Researcher: The target is a DUF1190 domain-containing protein from Alphaproteobacteria: MRKRAAISVFLVLLSGSAGAQSLRDLRARDAEERALSREAAYTSKICGRAIDASIDWRSAEQWPEKESLAEACDGALGAVETVCRAGRTNIVSSFVCAGDGAGPSLSGTTLRYGASPGRNGYAATLATIGGRD

The starting antibody Fv, numbered sequentially along each chain, is: VH: QVQLVQSGAEVKKPGASVKVSCKASGYLSAVDFINWMRQAPGQGLEWMGWIYLDDGETKYADKFQGRVTFTLDTSISTAYMELSRLRSDDTAVYYCARSLSYRDPLDYWGQGTLVTVSS VL: DVVMTQSPLSLPVTLGQPASISCRSSQSLLDSKQDTLLHWYLQKPGQSPQLLIYKVDERFSGVPDRFSGSGSGTDFTLKISRVEAEDVGVYYCMQSLKGPSTFGQGTKLEIK

Backbone model:
């Protein structure tokens, strides 16, 4: 069993711009990172390779408090799963979930999805990665 | 194939706790989930929550939050459900079941464990 | 919580005749990956539930093709084209989109 609780507390102490952040904020971010990690682990199983996932918290400073950023990125990971099911398992090795509304972009094998509240990233991400090999 | 074998029936008094085990055999991935359900006599199925096998993360239905705890012993491939402060309406058959993700169907089920709570 | 409502709750059927079970959800079950997370289980007398149909219409391994599922959004149907004696039991629909996952009340299928 892997533990992440201690990292949340130390991240408050190590971040200069986030040094005034409450423990509640760190626990919320940790919960989102665990949620994204679980979703990416499923995507990794479909793809037959590890896909490292992370949240770009700097891009999410304006993200609505009561909406899950990790959940908003699920559609983008769904598009990766679709491509992997079609046999293209080498397109994405790293996934960045961001909250800036920029949409999907692929640089090398790093897929970044800039989510918007209430918008599903599946179709846009599939258009970005679906024609590549 | 995955087989889930649960511990035997239990008789408990109100106020006690019960701990039901669910031992897996066969191919069970570290990224699978074990879900827990219960079924009161003559009633339907009720989802209690899941435990993620990779890191032990849990999700509990609100109804059970504060009374139920899911744990793992990975050395013997066994998941546990402990329900505390038992009441007579906790009398039910308790099931474990596997899912490939927290949103996937429950594809392999244990045989069930009858827990009877009576004075 | 997403409420799952089944009808009928009791379904007597003559051997060899078709059967149809309805399930309605209190909200759409379409997820962000374009899957609809509605599943069907059969609990035969004295047994644990077993998965029949997942994601509306996908038959689980080993399930006979006389079982089929359909529906979208909030309205779903399980059909058995010709009921056999081994089909007796309680049928449950389940949603897995929103926590807590929830089941319908069950439909008891009996041979009359």
């Amino acid at each position: 069993m892997r533990k992440r609780a201690a990292i949340s507390v130390f991240l408050v102490l190590l971040s200069g711009s986030a040094g005034a952040q409450s423990l509640r904020d760190l626990r919320a971010r940790d919960a989102e990172e665990r949620a994204l990690s679980r979703e990416a682990a499923y995507t990794s199983k479909i793809c037959g390779r590890a896909i490292d996932a992370s949240i770009d918290w700097r891009s999410a400073e304006q993200w609505p408090e009561k909406e899950s950023l990790a959940e908003a990125c699920d559609g983008a990971l769904g598009a990766v799963e679709t491509v992997c099911r079609a046999g293209r398992t080498n397109i994405v090795s790293s996934f960045v979930c961001a909250g800036d509304g920029a949409g999907p972009s692929l640089s090398g094998t790093t897929l970044r999805y800039g989510a918007s509240p209430g918008r599903n990233g599946y179709a846009a991400t599939l258009a970005t990665i679906g024609g590549r090999d | 194939q995955v087989q889930l074998v649960q511990s035997g029936a239990e008789v408990k008094k109100p106020g006690a706790s019960v701990k039901v085990s669910c031992k897996a055999s066969g191919y069970l991935s570290a990224v699978d989930f074990i879900n827990w359900m219960r079924q009161a006599p003559g009633q339907g199925l009720e989802w209690m929550g899941w435990i993620y096998l990779d890191d032990g993360e849990t999700k509990y239905a609100d109804k059970f939050q504060g009374r139920v705890t899911f744990t793992l012993d990975t050395s013997i491939s066994t998941a546990y459900m402990e329900l505390s402060r038992l009441r007579s309406d906790d009398t039910a058959v308790y099931y474990c079941a596997r899912s490939l993700s927290y949103r996937d169907p429950l594809d392999y089920w244990g045989q069930g464990t009858l827990v009877t709570v009576s004075s | 919580d997403v409420v799952m409502t089944q009808s009928p709750l009791s379904l007597p059927v003559t051997l060899g005749q078709p059967a149809s079970i309805s399930c309605r959800s209190s909200q759409s079950l379409l997820d962000s990956k374009q899957d609809t997370l509605l599943h069907w289980y059969l609990q035969k007398p004295g047994q644990s539930p077993q998965l029949l149909i997942y994601k509306v219409d996908e038959r689980f391994s080993g399930v006979p093709d006389r079982f089929s599922g359909s529906g979208s959004g909030t309205d779903f149907t399980l059909k058995i084209s010709r009921v056999e004696a081994e089909d007796v039991g309680v049928y449950y629909c389940m949603q897995s989109l929103k926590g807590p996952s929830t089941f319908g009340q069950g439909t008891k299928l009996e041979i009359k």

Modeller: All structures and binding effects here are computed rather than measured, so they may be mistaken.

Researcher: If VH S29->P and VH E57->R were the only differences from the start, our first reference, would binding stay the same?

Modeller: No, predicted binding falls sharply. In the reference, VH E57 forms salt bridges with target R34 and R38, while VH S29 grazes target K45. The variant cannot be placed reliably. An arginine facing arginines may be repelled, and proline may distort CDR-H1, but this round cannot separate those effects.

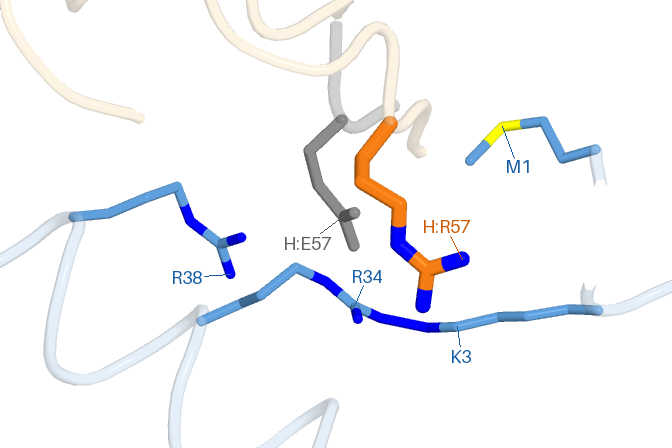
VH E57->R near target R34 and R38, with the old side chain gray, the new one orange and target residues blue. Only one of the repeated predictions is pictured each time, with dashes for its possible hydrogen bonds; only those that persist from model to model count as bonds in the text.

Researcher: Compare VL K33->M plus VL Q34->M with the reference: which binds more tightly?

Modeller: The reference, by a wide predicted margin. Its VL K33 lies against target D74 and G78 and pairs with E39 and E81, while VL Q34 rests on target Y122. No dependable pose emerges with the methionines. Removing a positive charge from this acidic patch is a plausible cause, though either edit could contribute.

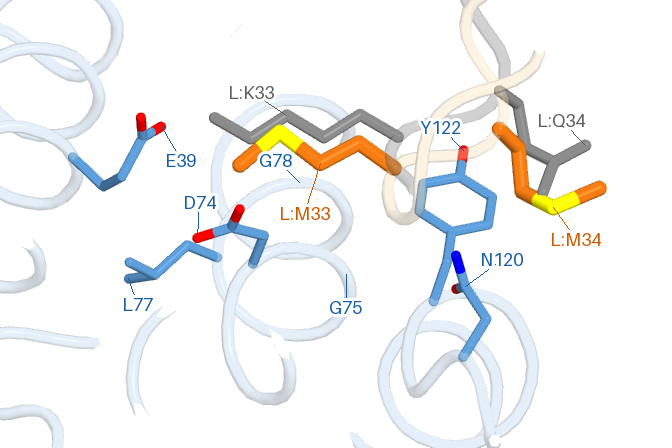
VL K33->M and VL Q34->M with target E39, D74, G78 and Y122.

Researcher: Does VH E57->S with VH L100->Y weaken or strengthen the grip?

Modeller: It weakens the modelled grip. Serine hydrogen-bonds to target R38 but gives up the glutamate's salt bridges and its packing on target R34. Tyrosine packs against target Y42 and K45, which leucine only brushed, and VH Y102 gains a hydrogen bond to target E39. Those gains apparently fall short of the costs.

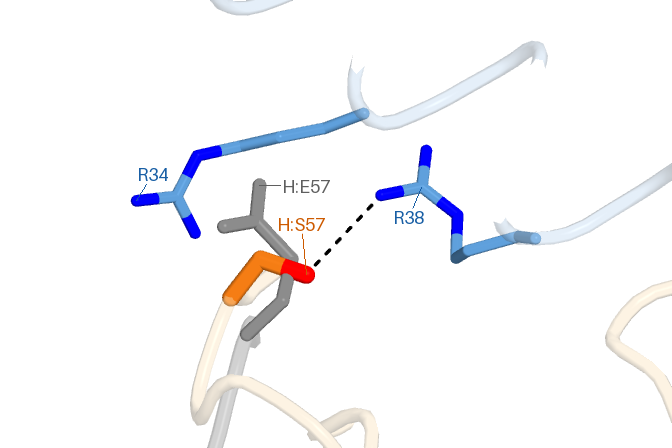
VH E57->S with target R34 and R38.

Researcher: With only VH D55->V and VL S32->D, would binding hold steady?

Modeller: No, it is expected to drop steeply, and the complex becomes too uncertain to read. Originally, VH D55 skims target M1 and R34, and VL S32 makes a backbone hydrogen bond with target N120. The new aspartate might be repelled by nearby target E71 and D74, but the valine's share is unknown.

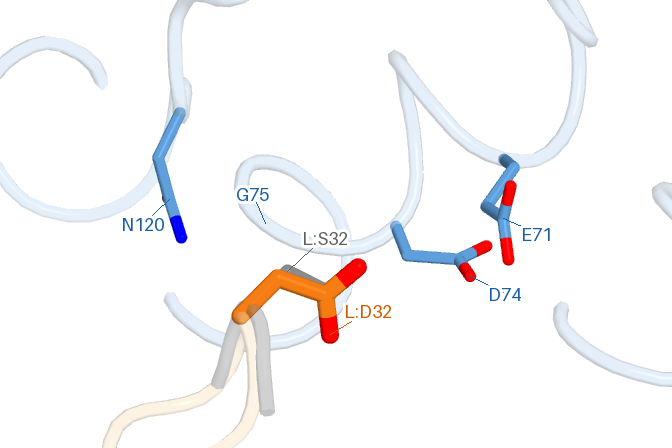
VL S32->D with target E71, D74 and N120.

Researcher: Which holds tighter, the reference or VH S29->A with VH Y52->F?

Modeller: The reference is predicted to. VH A29 grazes target K45 as serine did, and VH F52 lies against target R38 as tyrosine did. Each edit removes a hydroxyl, but the contacts do not explain the decline.

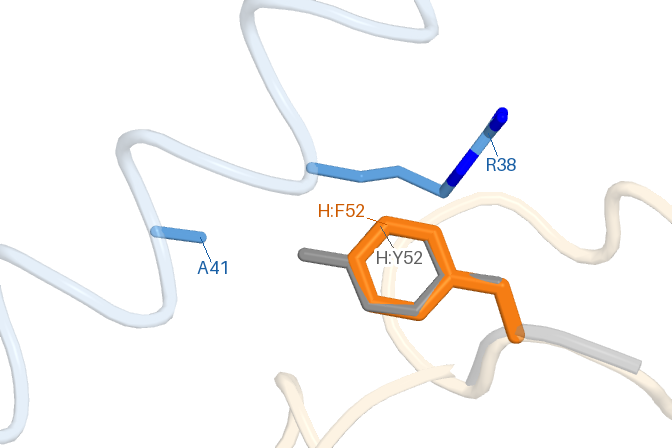
VH Y52->F with target R38 and A41.

Researcher: Do VH D104->A and VL K33->H loosen or tighten the hold?

Modeller: They loosen the predicted hold. Alanine loses a faint contact with target Y42. Histidine hydrogen-bonds to target D74 and E81, but lacks lysine's salt bridges to E39 and E81. VL S32 switches its hydrogen bonding from target N120 to D74, and VH Y102 engages target E39. Hydrogen bonds may be a poor substitute for charge here, although the alanine could also matter.

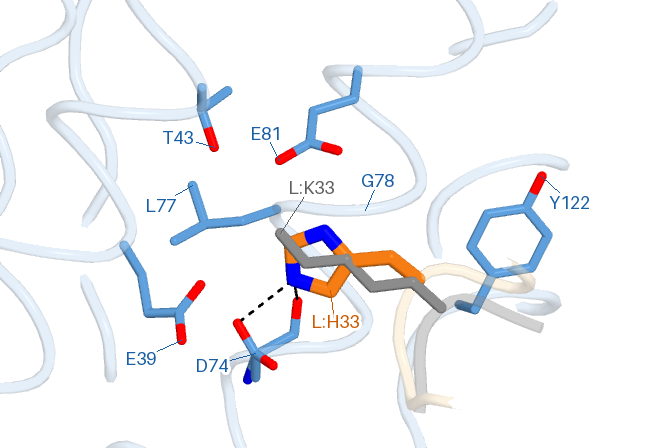
VL K33->H with target E39, D74 and E81.

Researcher: If VH Y102->R were the only difference, would binding be unchanged?

Modeller: No, computed binding increases, and this becomes the reference. The tyrosine hardly reached target E39 and D74, whereas arginine forms salt bridges with them. Neighbouring VH R103 also settles against target D74. A long, positive side chain in CDR-H3 seems well matched to this acidic surface.

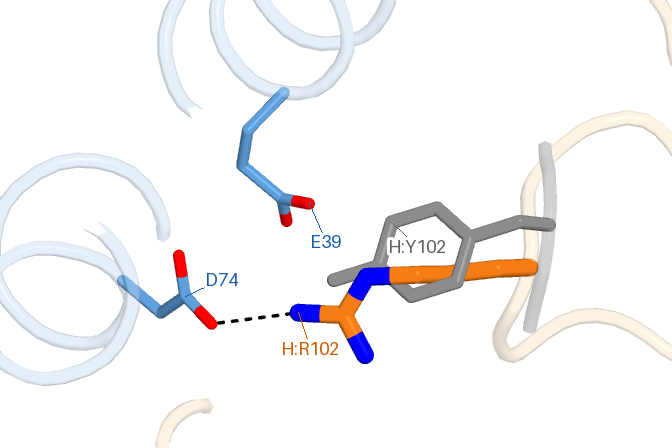
VH Y102->R with target E39 and D74.

Researcher: Set VH Y52->V plus VH S101->Y against that new reference. Which binds better?

Modeller: The reference, by far, in the prediction. Valine still touches target R38, and the new tyrosine keeps serine's contact with target Y42 while adding packing and a hydrogen bond to E39. VH D54 and D55 gain salt bridges to target R38. However, VH F33 leaves that arginine, and VH R103 loses its bridge to target E39 and its packing on D74. Together, the size changes may unsettle their neighbours.

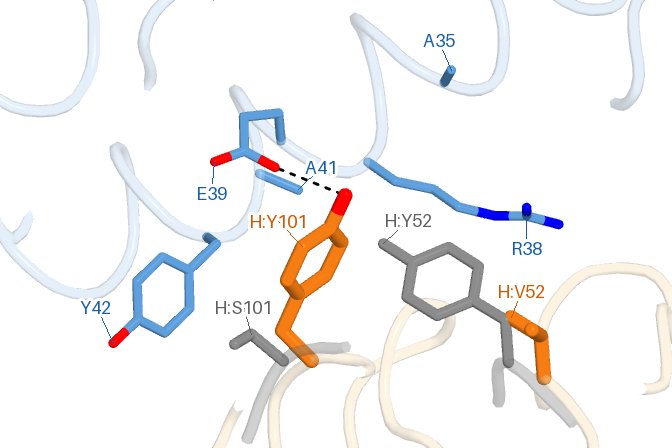
VH S101->Y and VH Y52->V with target R38, E39 and Y42.

Researcher: Does VH V31->W strengthen or weaken the grip?

Modeller: It is predicted to weaken it. Tryptophan sits against target A41 just as valine did, while a hydrogen bond from VH D104 to target Y42 disappears. The extra bulk may shift the fit without adding anything useful.

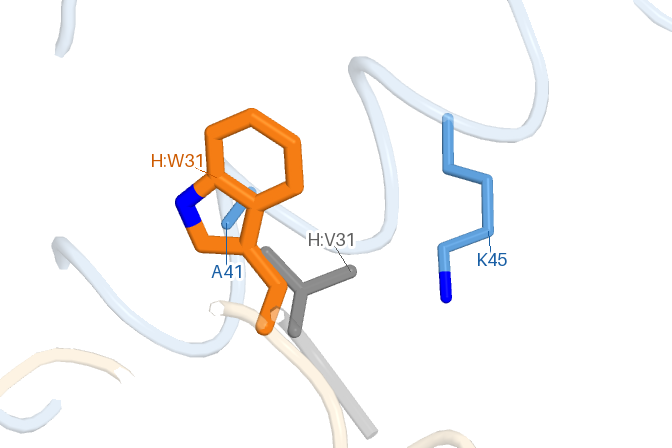
VH V31->W with target A41 and K45.

Researcher: Would binding stay the same with VL K33->H alone?

Modeller: No, modelled binding decreases. Histidine stays against target D74 and G78 and hydrogen-bonds to E81 and the D74 backbone. Lysine's salt bridges are gone, as is the packing of VH R103 on target D74. With the edit isolated, the case is stronger that a shorter, mostly neutral side chain suits this site less well.

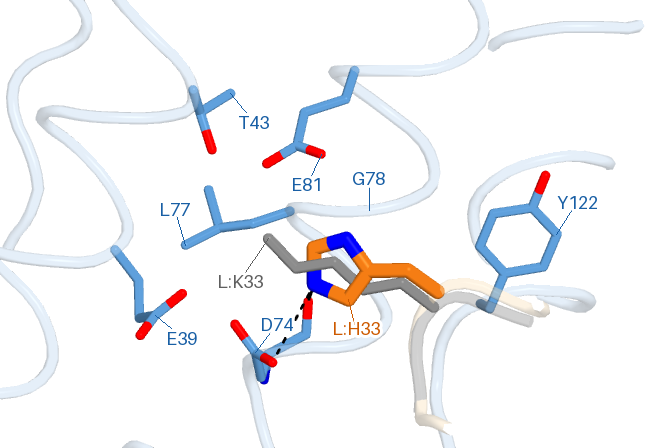
VL K33->H with target E39, D74, G78 and E81.

Researcher: Between VH E57->Q and the reference, which binds more tightly?

Modeller: Neither; they look equivalent in the prediction, so the reference stays. Glutamine keeps the packing on target R34 and replaces the salt bridges with a hydrogen bond to R38. VH V31 also gains contact with target K45. The negative charge seems dispensable when length and polarity are preserved.

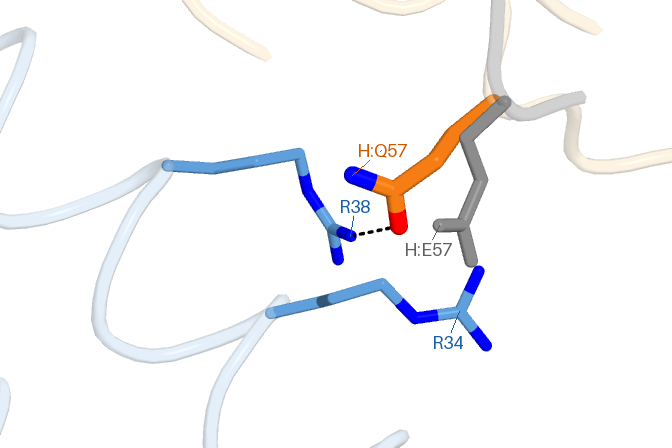
VH E57->Q with target R34 and R38.

Researcher: Is the hold firmer or looser with VL K33->Y?

Modeller: It is computed to be much looser, with no trustworthy pose from which to read new contacts. A bulky neutral ring presumably cannot reproduce lysine's fit over target G78 or its charge pairing with E39 and E81. That agrees with the methionine and histidine rounds.

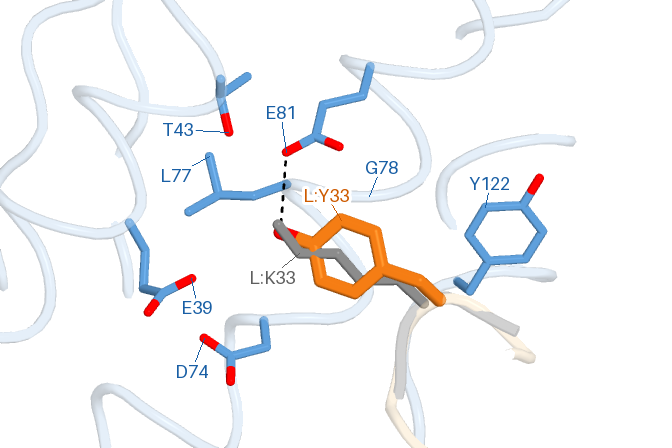
VL K33->Y with target E39, G78 and E81.

Researcher: If only VH S29->N and VH Y52->W changed, would binding remain level?

Modeller: No, it is expected to decrease. Asparagine packs against target K45, which serine barely reached. Tryptophan keeps tyrosine's contact with target R38 and adds A41, and VH W50 now meets target R38 too. The added contacts leave the loss unexplained.

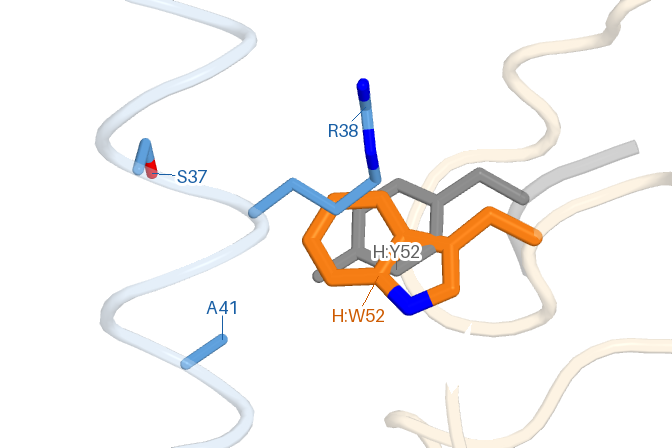
VH Y52->W with target S37, R38 and A41.

Researcher: Compare VH L100->E plus VL D31->S with the reference: which is tighter?

Modeller: The variant is predicted to be tighter, and both edits carry forward. Where leucine only brushed target Y42 and K45, glutamate forms a salt bridge with K45. VL S31 skims target N120, as the aspartate did. VH R103 gains a bridge to target E71, losing its bridge to E39 and its packing on D74. The new pairing with target K45 is a likely contributor, but neither edit is tested alone.

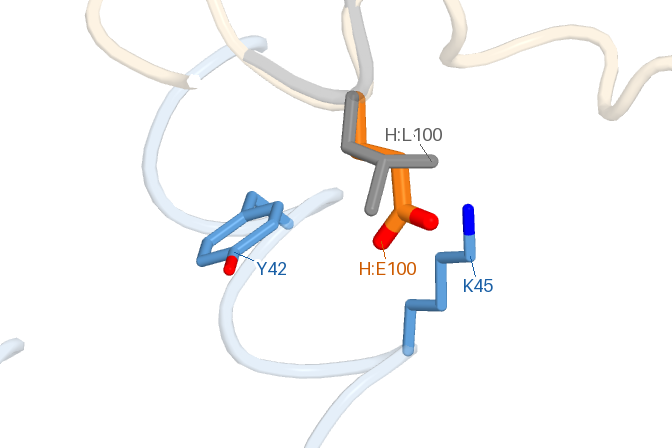
VH L100->E with target Y42 and K45.

Researcher: Do VH F33->V and VL G99->I weaken or strengthen the grip?

Modeller: Neither; the modelled grip is essentially unchanged, and the reference stands. Valine loses phenylalanine's contact with target R38, which VH D54 and D55 now engage through salt bridges, perhaps compensating. The bridges from VH E57 to target R34 and from VH R103 to target E71 disappear. VL position 99 has no lasting target contact with either residue.

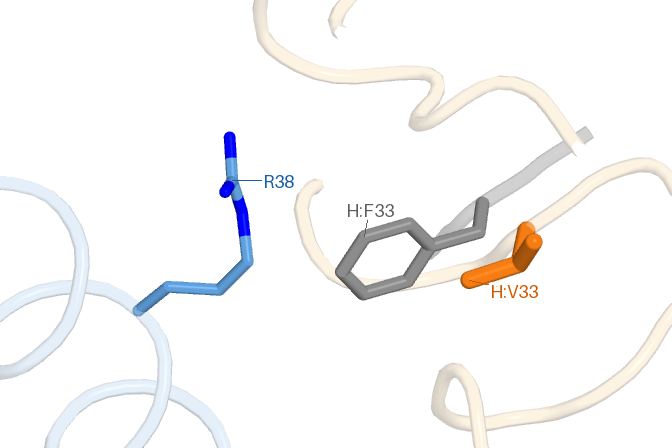
VH F33->V with target R38.

Researcher: Which design is best overall?

Modeller: The one carrying VH Y102->R, VH L100->E and VL D31->S. It is predicted to bind far better than the start, with a confidently modelled interface. Its sequence is: VH: QVQLVQSGAEVKKPGASVKVSCKASGYLSAVDFINWMRQAPGQGLEWMGWIYLDDGETKYADKFQGRVTFTLDTSISTAYMELSRLRSDDTAVYYCARSESRRDPLDYWGQGTLVTVSS VL: DVVMTQSPLSLPVTLGQPASISCRSSQSLLSSKQDTLLHWYLQKPGQSPQLLIYKVDERFSGVPDRFSGSGSGTDFTLKISRVEAEDVGVYYCMQSLKGPSTFGQGTKLEIK

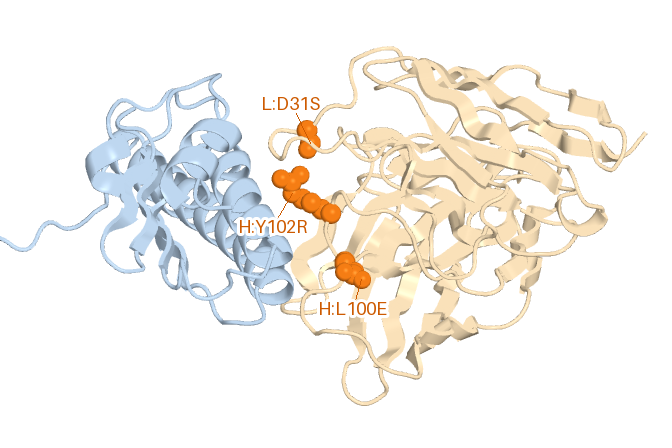
The final complex, with the target pale blue, the binder pale orange and side chains that differ from the start as orange spheres.

Researcher: What does this target want from a binder?

Modeller: The predictions favor long, positive side chains facing its acidic patch. In the final design, VL K33 pairs with target E39 and E81, VH R102 with target D74, and VH R103 with target E71. Single edits support the choices at VL 33 and VH 102.

On the basic side, they favor acidic or polar partners: VH D32 and E100 for target K45, and glutamate or glutamine at VH 57 for target R34 and R38. Packing comes from VH V31 on target A41 and K45, VH S101 on target Y42, VL Q34 on target Y122, and VH Y52 and F33 on target R38. VH F33 appears replaceable. Every design replacing VH Y52 fares worse, though always alongside another edit.

The predictions argue against replacing VL K33 with a neutral residue or putting tryptophan at VH 31. More tentatively, since those edits come in pairs, they discourage arginine at VH 57, aspartate at VL 32 and a large ring at VH 101. Overall, they favor matching the local charge over simply adding bulk or contacts.